Minibinder variants against the HutD protein

The target is the HutD protein from Rhizobiaceae.

Target sequence: MQILRSGTHKRMPWKNGRGETVEIAVFPQGATVDTFDWRVSMATVAEDGAFSVFPGIDRTLSILEGHGMELAIEDREKELLTQASAPYPFPADAPTTARLTDGTITDLNVMTRRGRFVHVVETISVPATIEPTDALTLLLCHHGEMQVTDGESTEILGELDCAILPAGRTATLTGSGHGFVIRLEERL

Starting binder sequence: MTKEERLIERLEALDKEYKELKEELRRARREGSSEEEVKRIRREIKVVLSRFIFTVFTLQAHLRAN

A model of the two together, with the target as the first chain:
């Protein structure tokens, strides 16, 4: 397996000084907002506002830190997201506004280009097994510490470390903590 | 060969295999191949692309360390 250590994630402070985006992984490497097939990122959001519109992108959003936010997505009922909520999928090209429940939040974003890739994001707590799949699997440690064994190696994930798991292998998770399993699959 | 050169050679081989499988899928659809044959080819494409992406991140990690 390959480990993306949290200290190596690409940090992108917003020009307005009111937030920050941390890019965990992007494909193709070095892709921009117009060219990525998929992207995994975190954002720190300090105030209410509209989300950027990403034409032709599907996203799944999860709350990592803070008290949560209420999403107003066009043509949907308002949705309250907290750290206890399941990862929430919606179109990134639907007009969306957010209202913070109480103070700054940090969120996890998994984005795929509609028609190129699909994704599924699920929470996971140790101990657990990640079943083998033909798709690319990423494992993000959110809280605690995860020991990951994939039959070839054993690695320890600290907070916000991300493992890239090889296709077709079972991964065994032990230790203390929880995080997210992200599956990425090409649309064919 | 160096580790970098081995990884680049692997990426080239996976890219070639991916392109060949994509052409095989197009041909299978055009010729009306069975649903099972189309599913087999799709599965192979997914695996090869997953291996390609994994190898890209492996090369990236190697280059950072050296």
């Amino acid at each position: 397996m390959q480990i993306l250590r949290s200290g190596t994630h690409k940090r992108m402070p917003w020009k307005n000084g009111r937030g920050e985006t941390v890019e965990i992984a992007v494909f193709p490497q070095g892709a921009t907002v117009d060219t990525f097939d998929w992207r995994v990122s975190m954002a720190t959001v300090a105030e209410d506002g509209a989300f950027s519109v990403f034409p032709g992108i599907d996203r799944t959003l999860s709350i990592l830190e803070g008290h949560g936010m209420e999403l107003a997505i066009e043509d949907r009922e308002k949705e309250l997201l907290t750290q206890a909520s399941a990862p929430y999928p919606f179109p990134a090209d639907a007009p969306t506004t957010a209202r913070l429940t109480d103070g700054t939040i940090t969120d996890l974003n998994v984005m795929t280009r509609r028609g190129r890739f699909v994704h599924v994001v699920e929470t996971i707590s140790v101990p657990a097994t990640i079943e083998p799949t033909d798709a690319l699997t990423l494992l993000l440690c959110h809280h605690g510490e995860m020991q990951v064994t994939d039959g070839e190696s054993t690695e320890i994930l600290g907070e916000l470390d991300c493992a890239i798991l090889p296709a077709g292998r079972t991964a065994t998770l032990t230790g203390s903590g929880h995080g997210f399993v992200i599956r990425l699959e090409e649309r064919l | 060969m160096t580790k970098e050169e081995r990884l680049i050679e692997r990426l080239e081989a996976l890219d070639k295999e991916y392109k060949e499988l994509k052409e095989e899928l197009r041909r299978a659809r055009r010729e009306g191949s069975s649903e099972e044959e189309v599913k087999r080819i799709r599965r192979e494409i997914k695996v090869v692309l997953s291996r390609f992406i994994f190898t890209v991140f492996t090369l990236q990690a190697h280059l950072r360390a050296n």

Nothing here comes from an assay; all structures and effects on binding are a model's predictions.

Trial 1 makes R29Y+T58L in the starting design. R29, in binder helix 1, hydrogen-bonds to the backbone of target L188, and T58, in helix 2, grazes target Q2. The pair leaves predicted binding about unchanged, so the start remains the running best. L58 rests against Q2, while Y29 makes no lasting contact. Binder R42 picks up a hydrogen bond to the L188 backbone, which may offset the lost one.

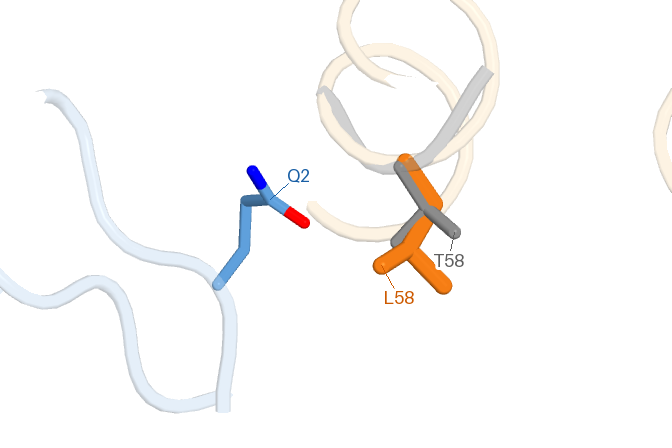
T58L beside target Q2, with the old side chain gray, the new one orange and the target blue. Only one of the repeated predictions is pictured each time, with dashes for its possible hydrogen bonds; the text goes by what most predictions agree on, which may be fewer bonds.

Trial 2 makes R42E, reversing the charge of a helix 2 residue that lies against target L188. In this variant the predicted interaction is strengthened, and it becomes the running best. E42 still lies against L188, so the contacts do not explain the gain. One possibility is reduced repulsion among the binder's many nearby basic residues.

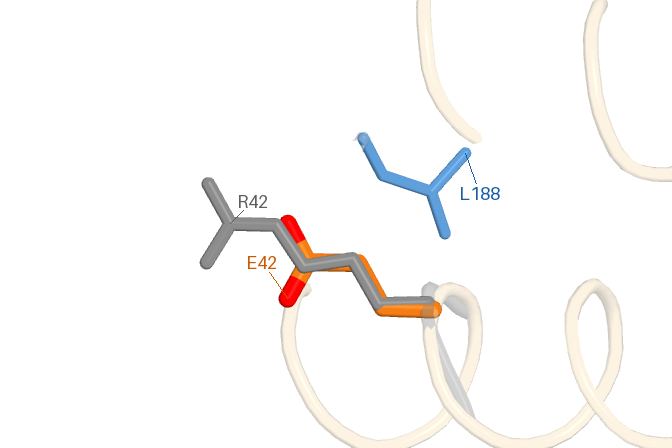
R42E beside target L188.

Trial 3 makes S50R+F54H. Binder S50 sits against target L136 and A167 and hydrogen-bonds to the A167 backbone, while F54 covers target M1, Q2, I164 and P166. Bottom line: far poorer predicted binding, and the pair is dropped. The binder can no longer be placed reliably. Arginine may be too large for the serine's site, and histidine too polar for the hydrophobic patch, but their effects cannot be separated.

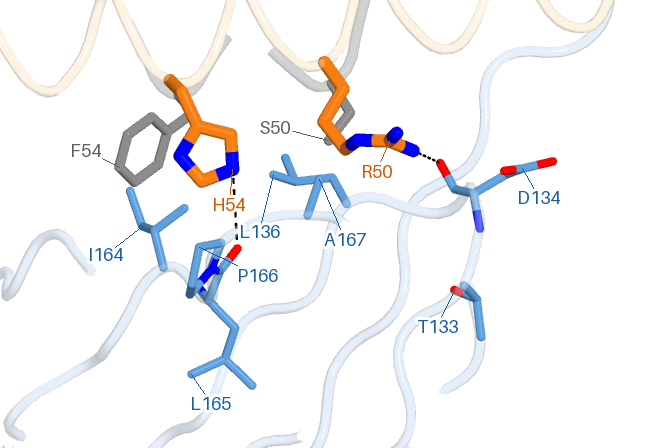
S50R+F54H among target residues including L136, I164, P166 and A167.

Trial 4 makes R29Y+K46H. Binder R29 bonds to the target's L188 backbone, and K46, in helix 2, lies along target E185 and L188, forming a salt bridge with E185. The mutations greatly weaken predicted binding and are not kept. No dependable binding arrangement emerges. A short, mostly neutral histidine probably cannot maintain the salt bridge, and losing R29 may cost more now that R42 is gone.

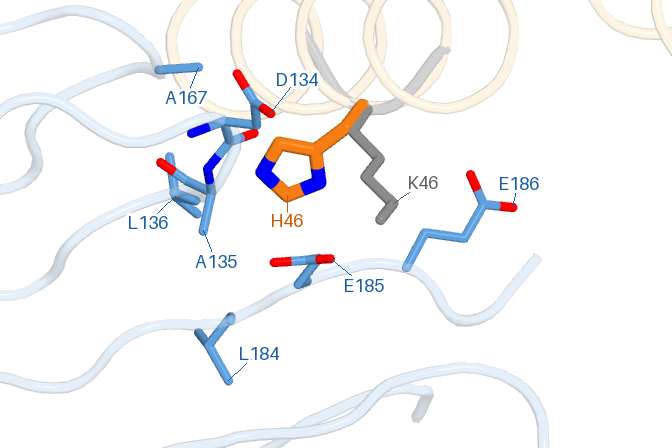
K46H laid onto the earlier design's pose, near target D134, E185 and E186.

Trial 5 makes K46F+F54V, replacing the lysine that pairs with target E185 and the ring that covers target I164 and P166. In this variant the modelled interaction is much weaker, and the running best stands. The binder's position becomes uncertain. Phenylalanine cannot form a salt bridge and brings a nonpolar ring to an acidic patch, a plausible cause, although this trial isolates neither mutation.

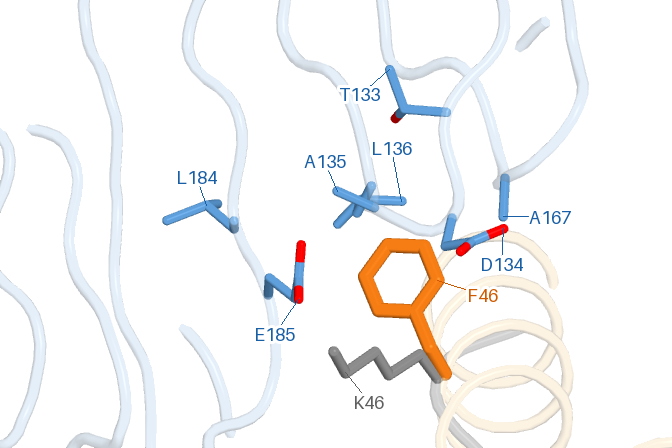
K46F laid onto the earlier design's pose, near target D134, L136 and E185.

Trial 6 makes R43D at a helix 2 position that touches target D134. Bottom line on R43D: far poorer computed binding, so R43 stays. The model finds no convincing placement for the binder. The likely reason is electrostatic, since a positive side chain beside the target's aspartate becomes a negative one. Charge reversals at neighbouring positions 42 and 43 thus have opposite predicted effects.

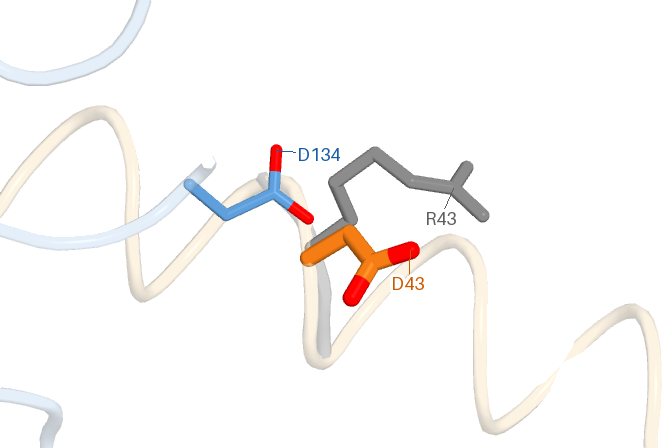
R43D laid onto the earlier design's pose, beside target D134.

Trial 7 makes L49A+R64K in helix 2. L49 contacts target F117 and E186, and R64 only brushes target T8. The pair leaves predicted binding essentially unchanged and is not carried forward. A49 reaches only E186, and K64 has no stable partner. Binder K22 loses its salt bridge to E186, while S50 gains a hydrogen bond to the target's L136 backbone. The lost contacts may be minor, or the new bond may compensate.

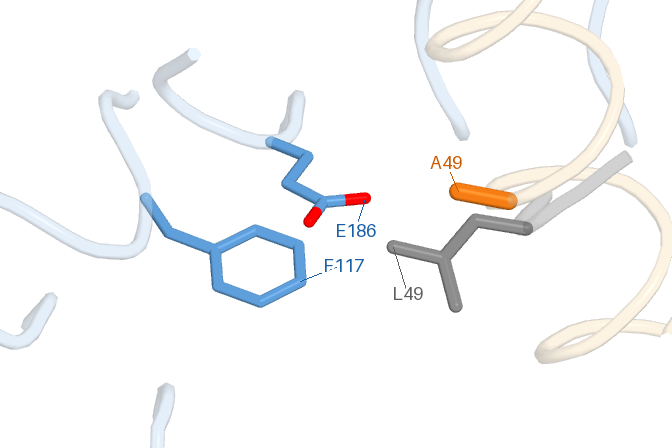
L49A with target F117 and E186.

Trial 8 makes R29Y+A61H. Binder R29 bonds to the backbone of target L188, and A61, late in helix 2, just reaches target Q2. In this variant the predicted interaction is greatly weakened, and it is set aside. H61 presses against Q2 and hydrogen-bonds to it, while Y29 has no persistent contact. These changes hardly explain so large a drop; crowding at position 61 or the uncompensated loss of R29 could contribute.

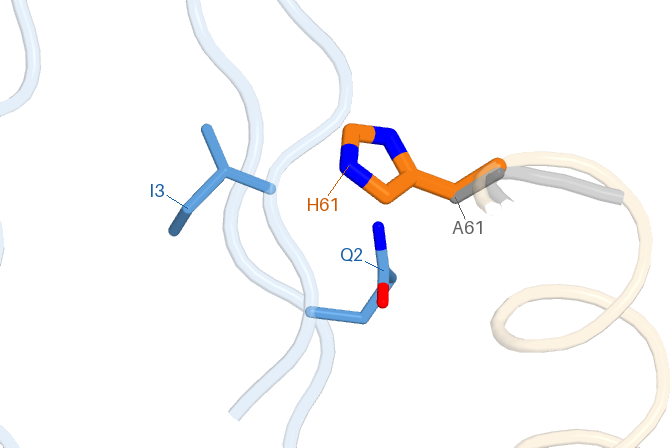
A61H beside target Q2 and I3.

Trial 9 makes K46R+S50T, conservative changes to the lysine paired with target E185 and the serine bonded to the target's A167 backbone. Bottom line: poorer predicted binding, and neither is kept. R46 retains the salt bridge and adds contact with target D134. T50 bonds to the D134 backbone instead of A167, and binder T58 gains a hydrogen bond to target Q2. Threonine's extra methyl group may fit badly in a tight site, though it is not tested alone.

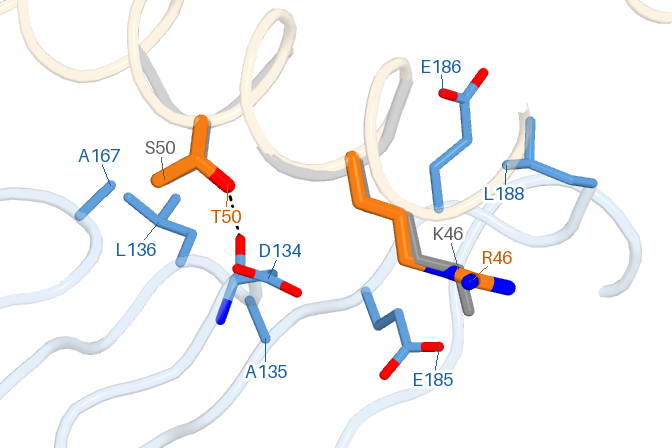
K46R+S50T among target residues including D134, L136, A167 and E185.

Trial 10 makes K22Q+I53W. K22, in helix 1, forms a salt bridge with target E186, and I53, in helix 2, nestles against target F27 and L136. The pair sharply weakens predicted binding and is discarded. The modelled complex is too uncertain to assign contacts. Tryptophan may overfill the isoleucine's space and glutamine removes a charge pair, so either or both could be responsible.

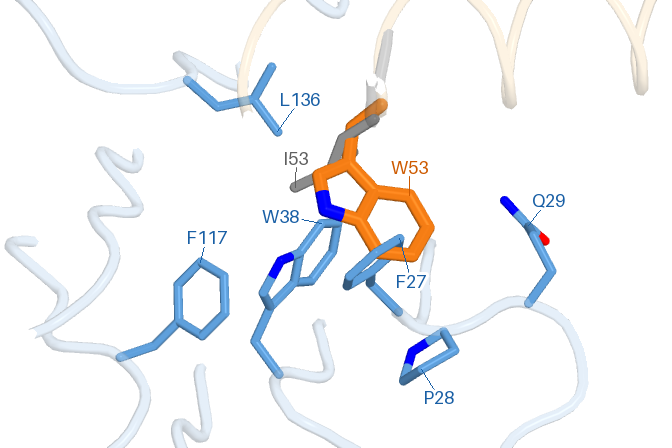
I53W laid onto the earlier design's pose, near target F27, W38, F117 and L136.

Trial 11 makes I45V+F57A in helix 2. I45 touches target L188, and F57 fills a hydrophobic patch formed by target L4, A25, W38 and I164. In this variant the computed interaction is far weaker, and the running best stands. V45 still touches L188, but A57 reaches only target Q2. Binder S50 loses its packing against target L136 and A167, F54 leaves I164, and K22 comes near the like-charged target R116. Emptying the hydrophobic patch probably unsettles the wider interface.

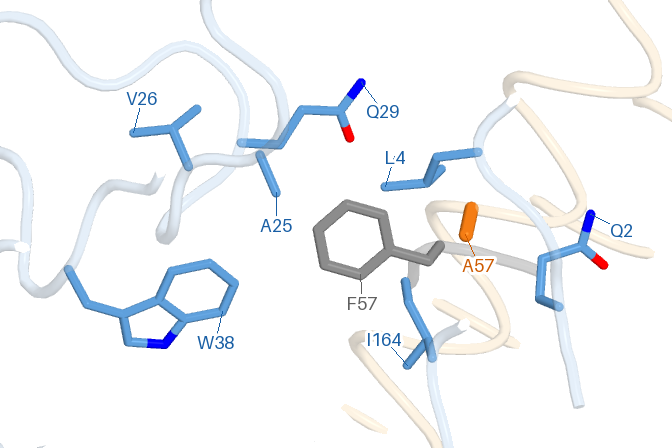
F57A with target residues including Q2, L4, A25, W38 and I164.

Trial 12 makes K46R+R51E. Binder K46 contacts target E185 and L188, while R51, in helix 2, has no lasting target contact. Bottom line: improved predicted binding, and both join R42E in the running best. R46 keeps the E185 salt bridge, reaches target D134 and hydrogen-bonds to the target's E186 backbone. E51 settles against target P166. Since K46R also appears in trial 9, the different outcomes seem to depend on the accompanying mutation.

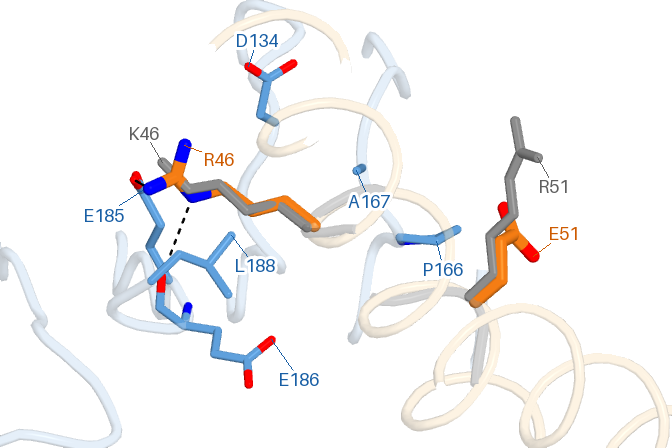
K46R+R51E with target residues including D134, P166, E185 and E186.

Trial 13 makes I45Y+F57M, changing the isoleucine beside target L188 and the ring on target L4, A25, W38 and I164. The mutations greatly weaken modelled binding and are dropped. M57 retains only I164. Y45 keeps the L188 contact and hydrogen-bonds to target E186, while binder Y18 loses its hold on E186 and L49 leaves target F117. The new tyrosine appears to displace existing contacts, and added contacts from binder V47 and S50 to target D134 evidently do not compensate.

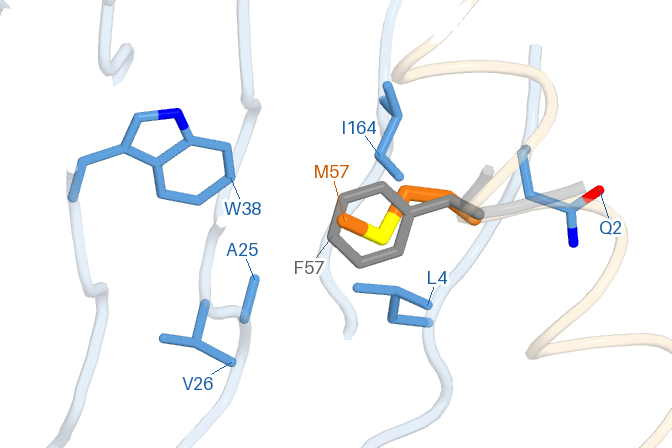
F57M with target Q2, L4, A25, V26, W38 and I164.

Trial 14 makes R46K+F54N. Binder R46 engages target D134, E185, E186 and L188, and F54 covers target M1, Q2, I164 and P166. In this variant the predicted interaction is severely weakened, so it is not kept. K46 holds the salt bridge but lacks the E186 backbone bond, and N54 touches only I164. Binder S50 loses target A167, although I53 gains target W38. A polar amide is probably a poor match for the nonpolar surface under position 54.

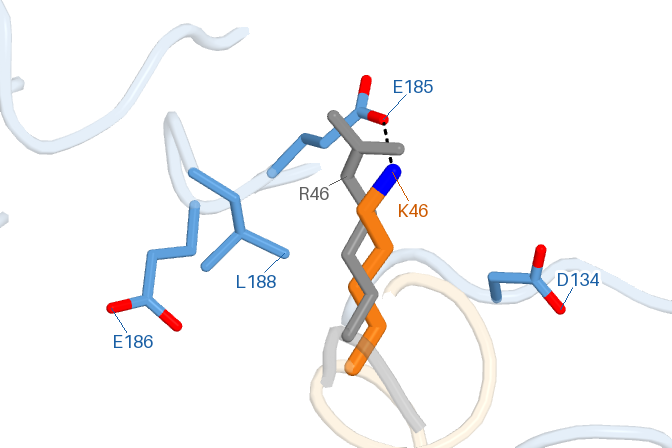
R46K with target D134, E185, E186 and L188.

Trial 15 makes F57M alone, replacing the ring that rests on target L4, A25, W38 and I164. Bottom line on F57M: poorer predicted binding, and F57 stays. Methionine keeps W38 and I164 but loses L4 and A25, suggesting that a flexible chain covers this patch less well than a flat ring. The larger drop in trial 13 implies that I45Y adds a cost of its own there.

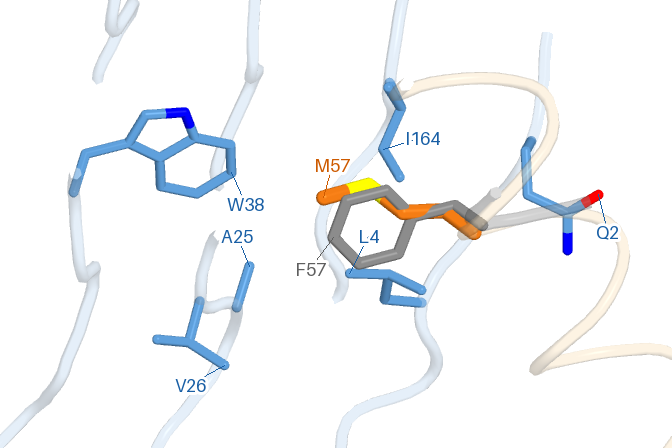
F57M among target residues including L4, A25, W38 and I164.

Trial 16 makes R46K+F54V. Binder R46 pairs with target E185 and bonds to the E186 backbone, and F54 spans target M1, Q2, I164 and P166. The pair strengthens predicted binding, and this variant becomes the running best. K46 keeps the salt bridge and its contact with target L188, V54 sits on I164 and P166, and binder R64 now rests against target T8. Only position 54 differs from trial 14, so valine is clearly favored over asparagine, probably because it is nonpolar. This also points to K46F as the likelier problem in trial 5, although that variant lacks E51.

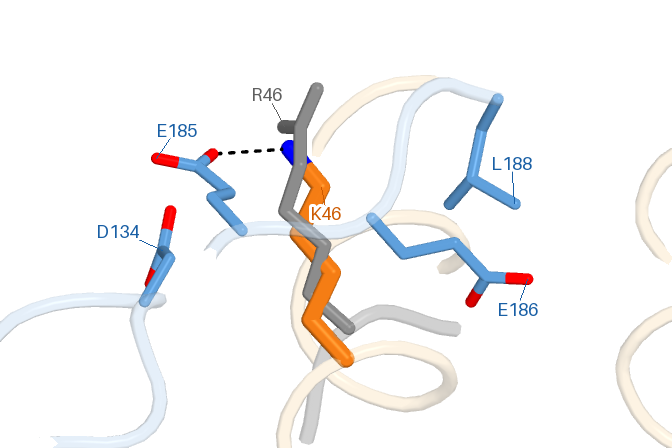
R46K beside target D134, E185, E186 and L188.

Trial 17 makes Y18N+Q60D. Y18, in helix 1, leans on target E186 and hydrogen-bonds to it, and Q60, in helix 2, touches target Q29. In this variant the predicted interaction is roughly preserved, and the running best stands. N18 makes no sustained contact, D60 hydrogen-bonds to Q29, and binder R64 trades its packing on target T8 for a bond to that residue's backbone. The gains and losses may cancel, or all may be small.

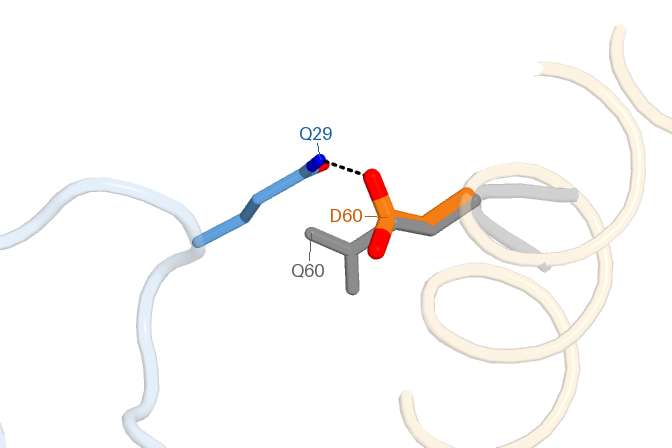
Q60D beside target Q29.

Trial 18 makes F57Y+R64M. Binder F57 contacts target L4, A25, W38 and I164, and R64 touches target T8. Bottom line: predicted binding is largely unaffected, and the pair is not adopted. Y57 keeps L4 and A25 and exchanges the rest for a hydrogen bond to the target's V26 backbone, while M64 stays on T8. Binder I53 now reaches W38 and L49 reaches target F27, which may make up for the ring's lost packing.

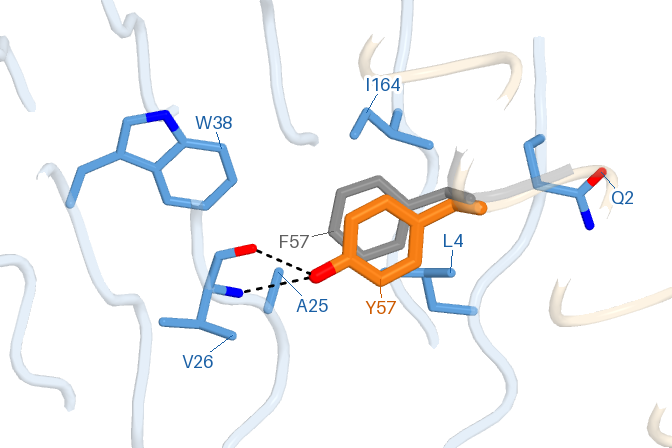
F57Y with target residues including L4, A25, V26 and W38.

The overall best is the trial 16 design, which carries R42E+R51E+F54V, with position 46 back at its original lysine. It is predicted to bind far better than the start, and its interface is modelled with confidence.

Final binder sequence: MTKEERLIERLEALDKEYKELKEELRRARREGSSEEEVKRIEREIKVVLSEFIVTVFTLQAHLRAN

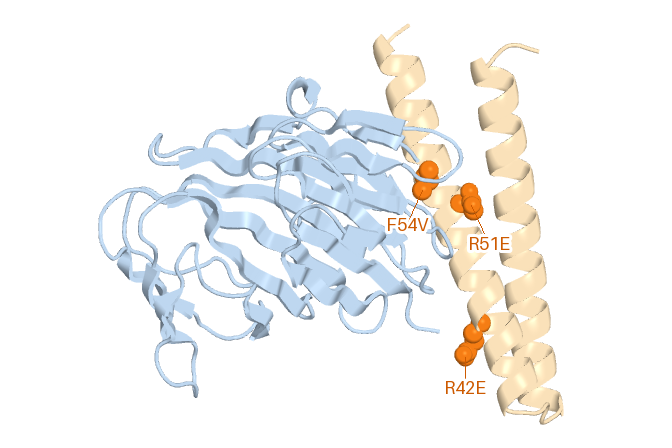
The final complex, with the target pale blue, the binder pale orange and the side chains that differ from the start as orange spheres.

The predictions favor a binder whose second helix lays hydrophobic side chains on the target's strands. Position 57 suits an aromatic ring, with phenylalanine covering target L4, A25, W38 and I164 and tyrosine apparently tolerated. Binder I53 meets target F27 and L136, and position 54 suits a nonpolar residue on target I164 and P166, where valine is enough. Beside them, a small serine at 50 bonds to the target's A167 backbone.

Around this core, the predictions favor matched charges: arginine at 43 beside target D134, and lysine or arginine at 46 against target E185. In the best design, binder K22 also pairs with target E186, and E51 with target R169. Glutamate is preferred to arginine at 42, while positions 18, 49, 58, 60 and 64 appear more forgiving.

The clearest things to avoid are aspartate at 43 and loss of the ring at 57. Paired mutations also argue against polar residues at 54, tyrosine at 45 and, less certainly, uncharged residues at 46 or added bulk at 50, 53 and 61.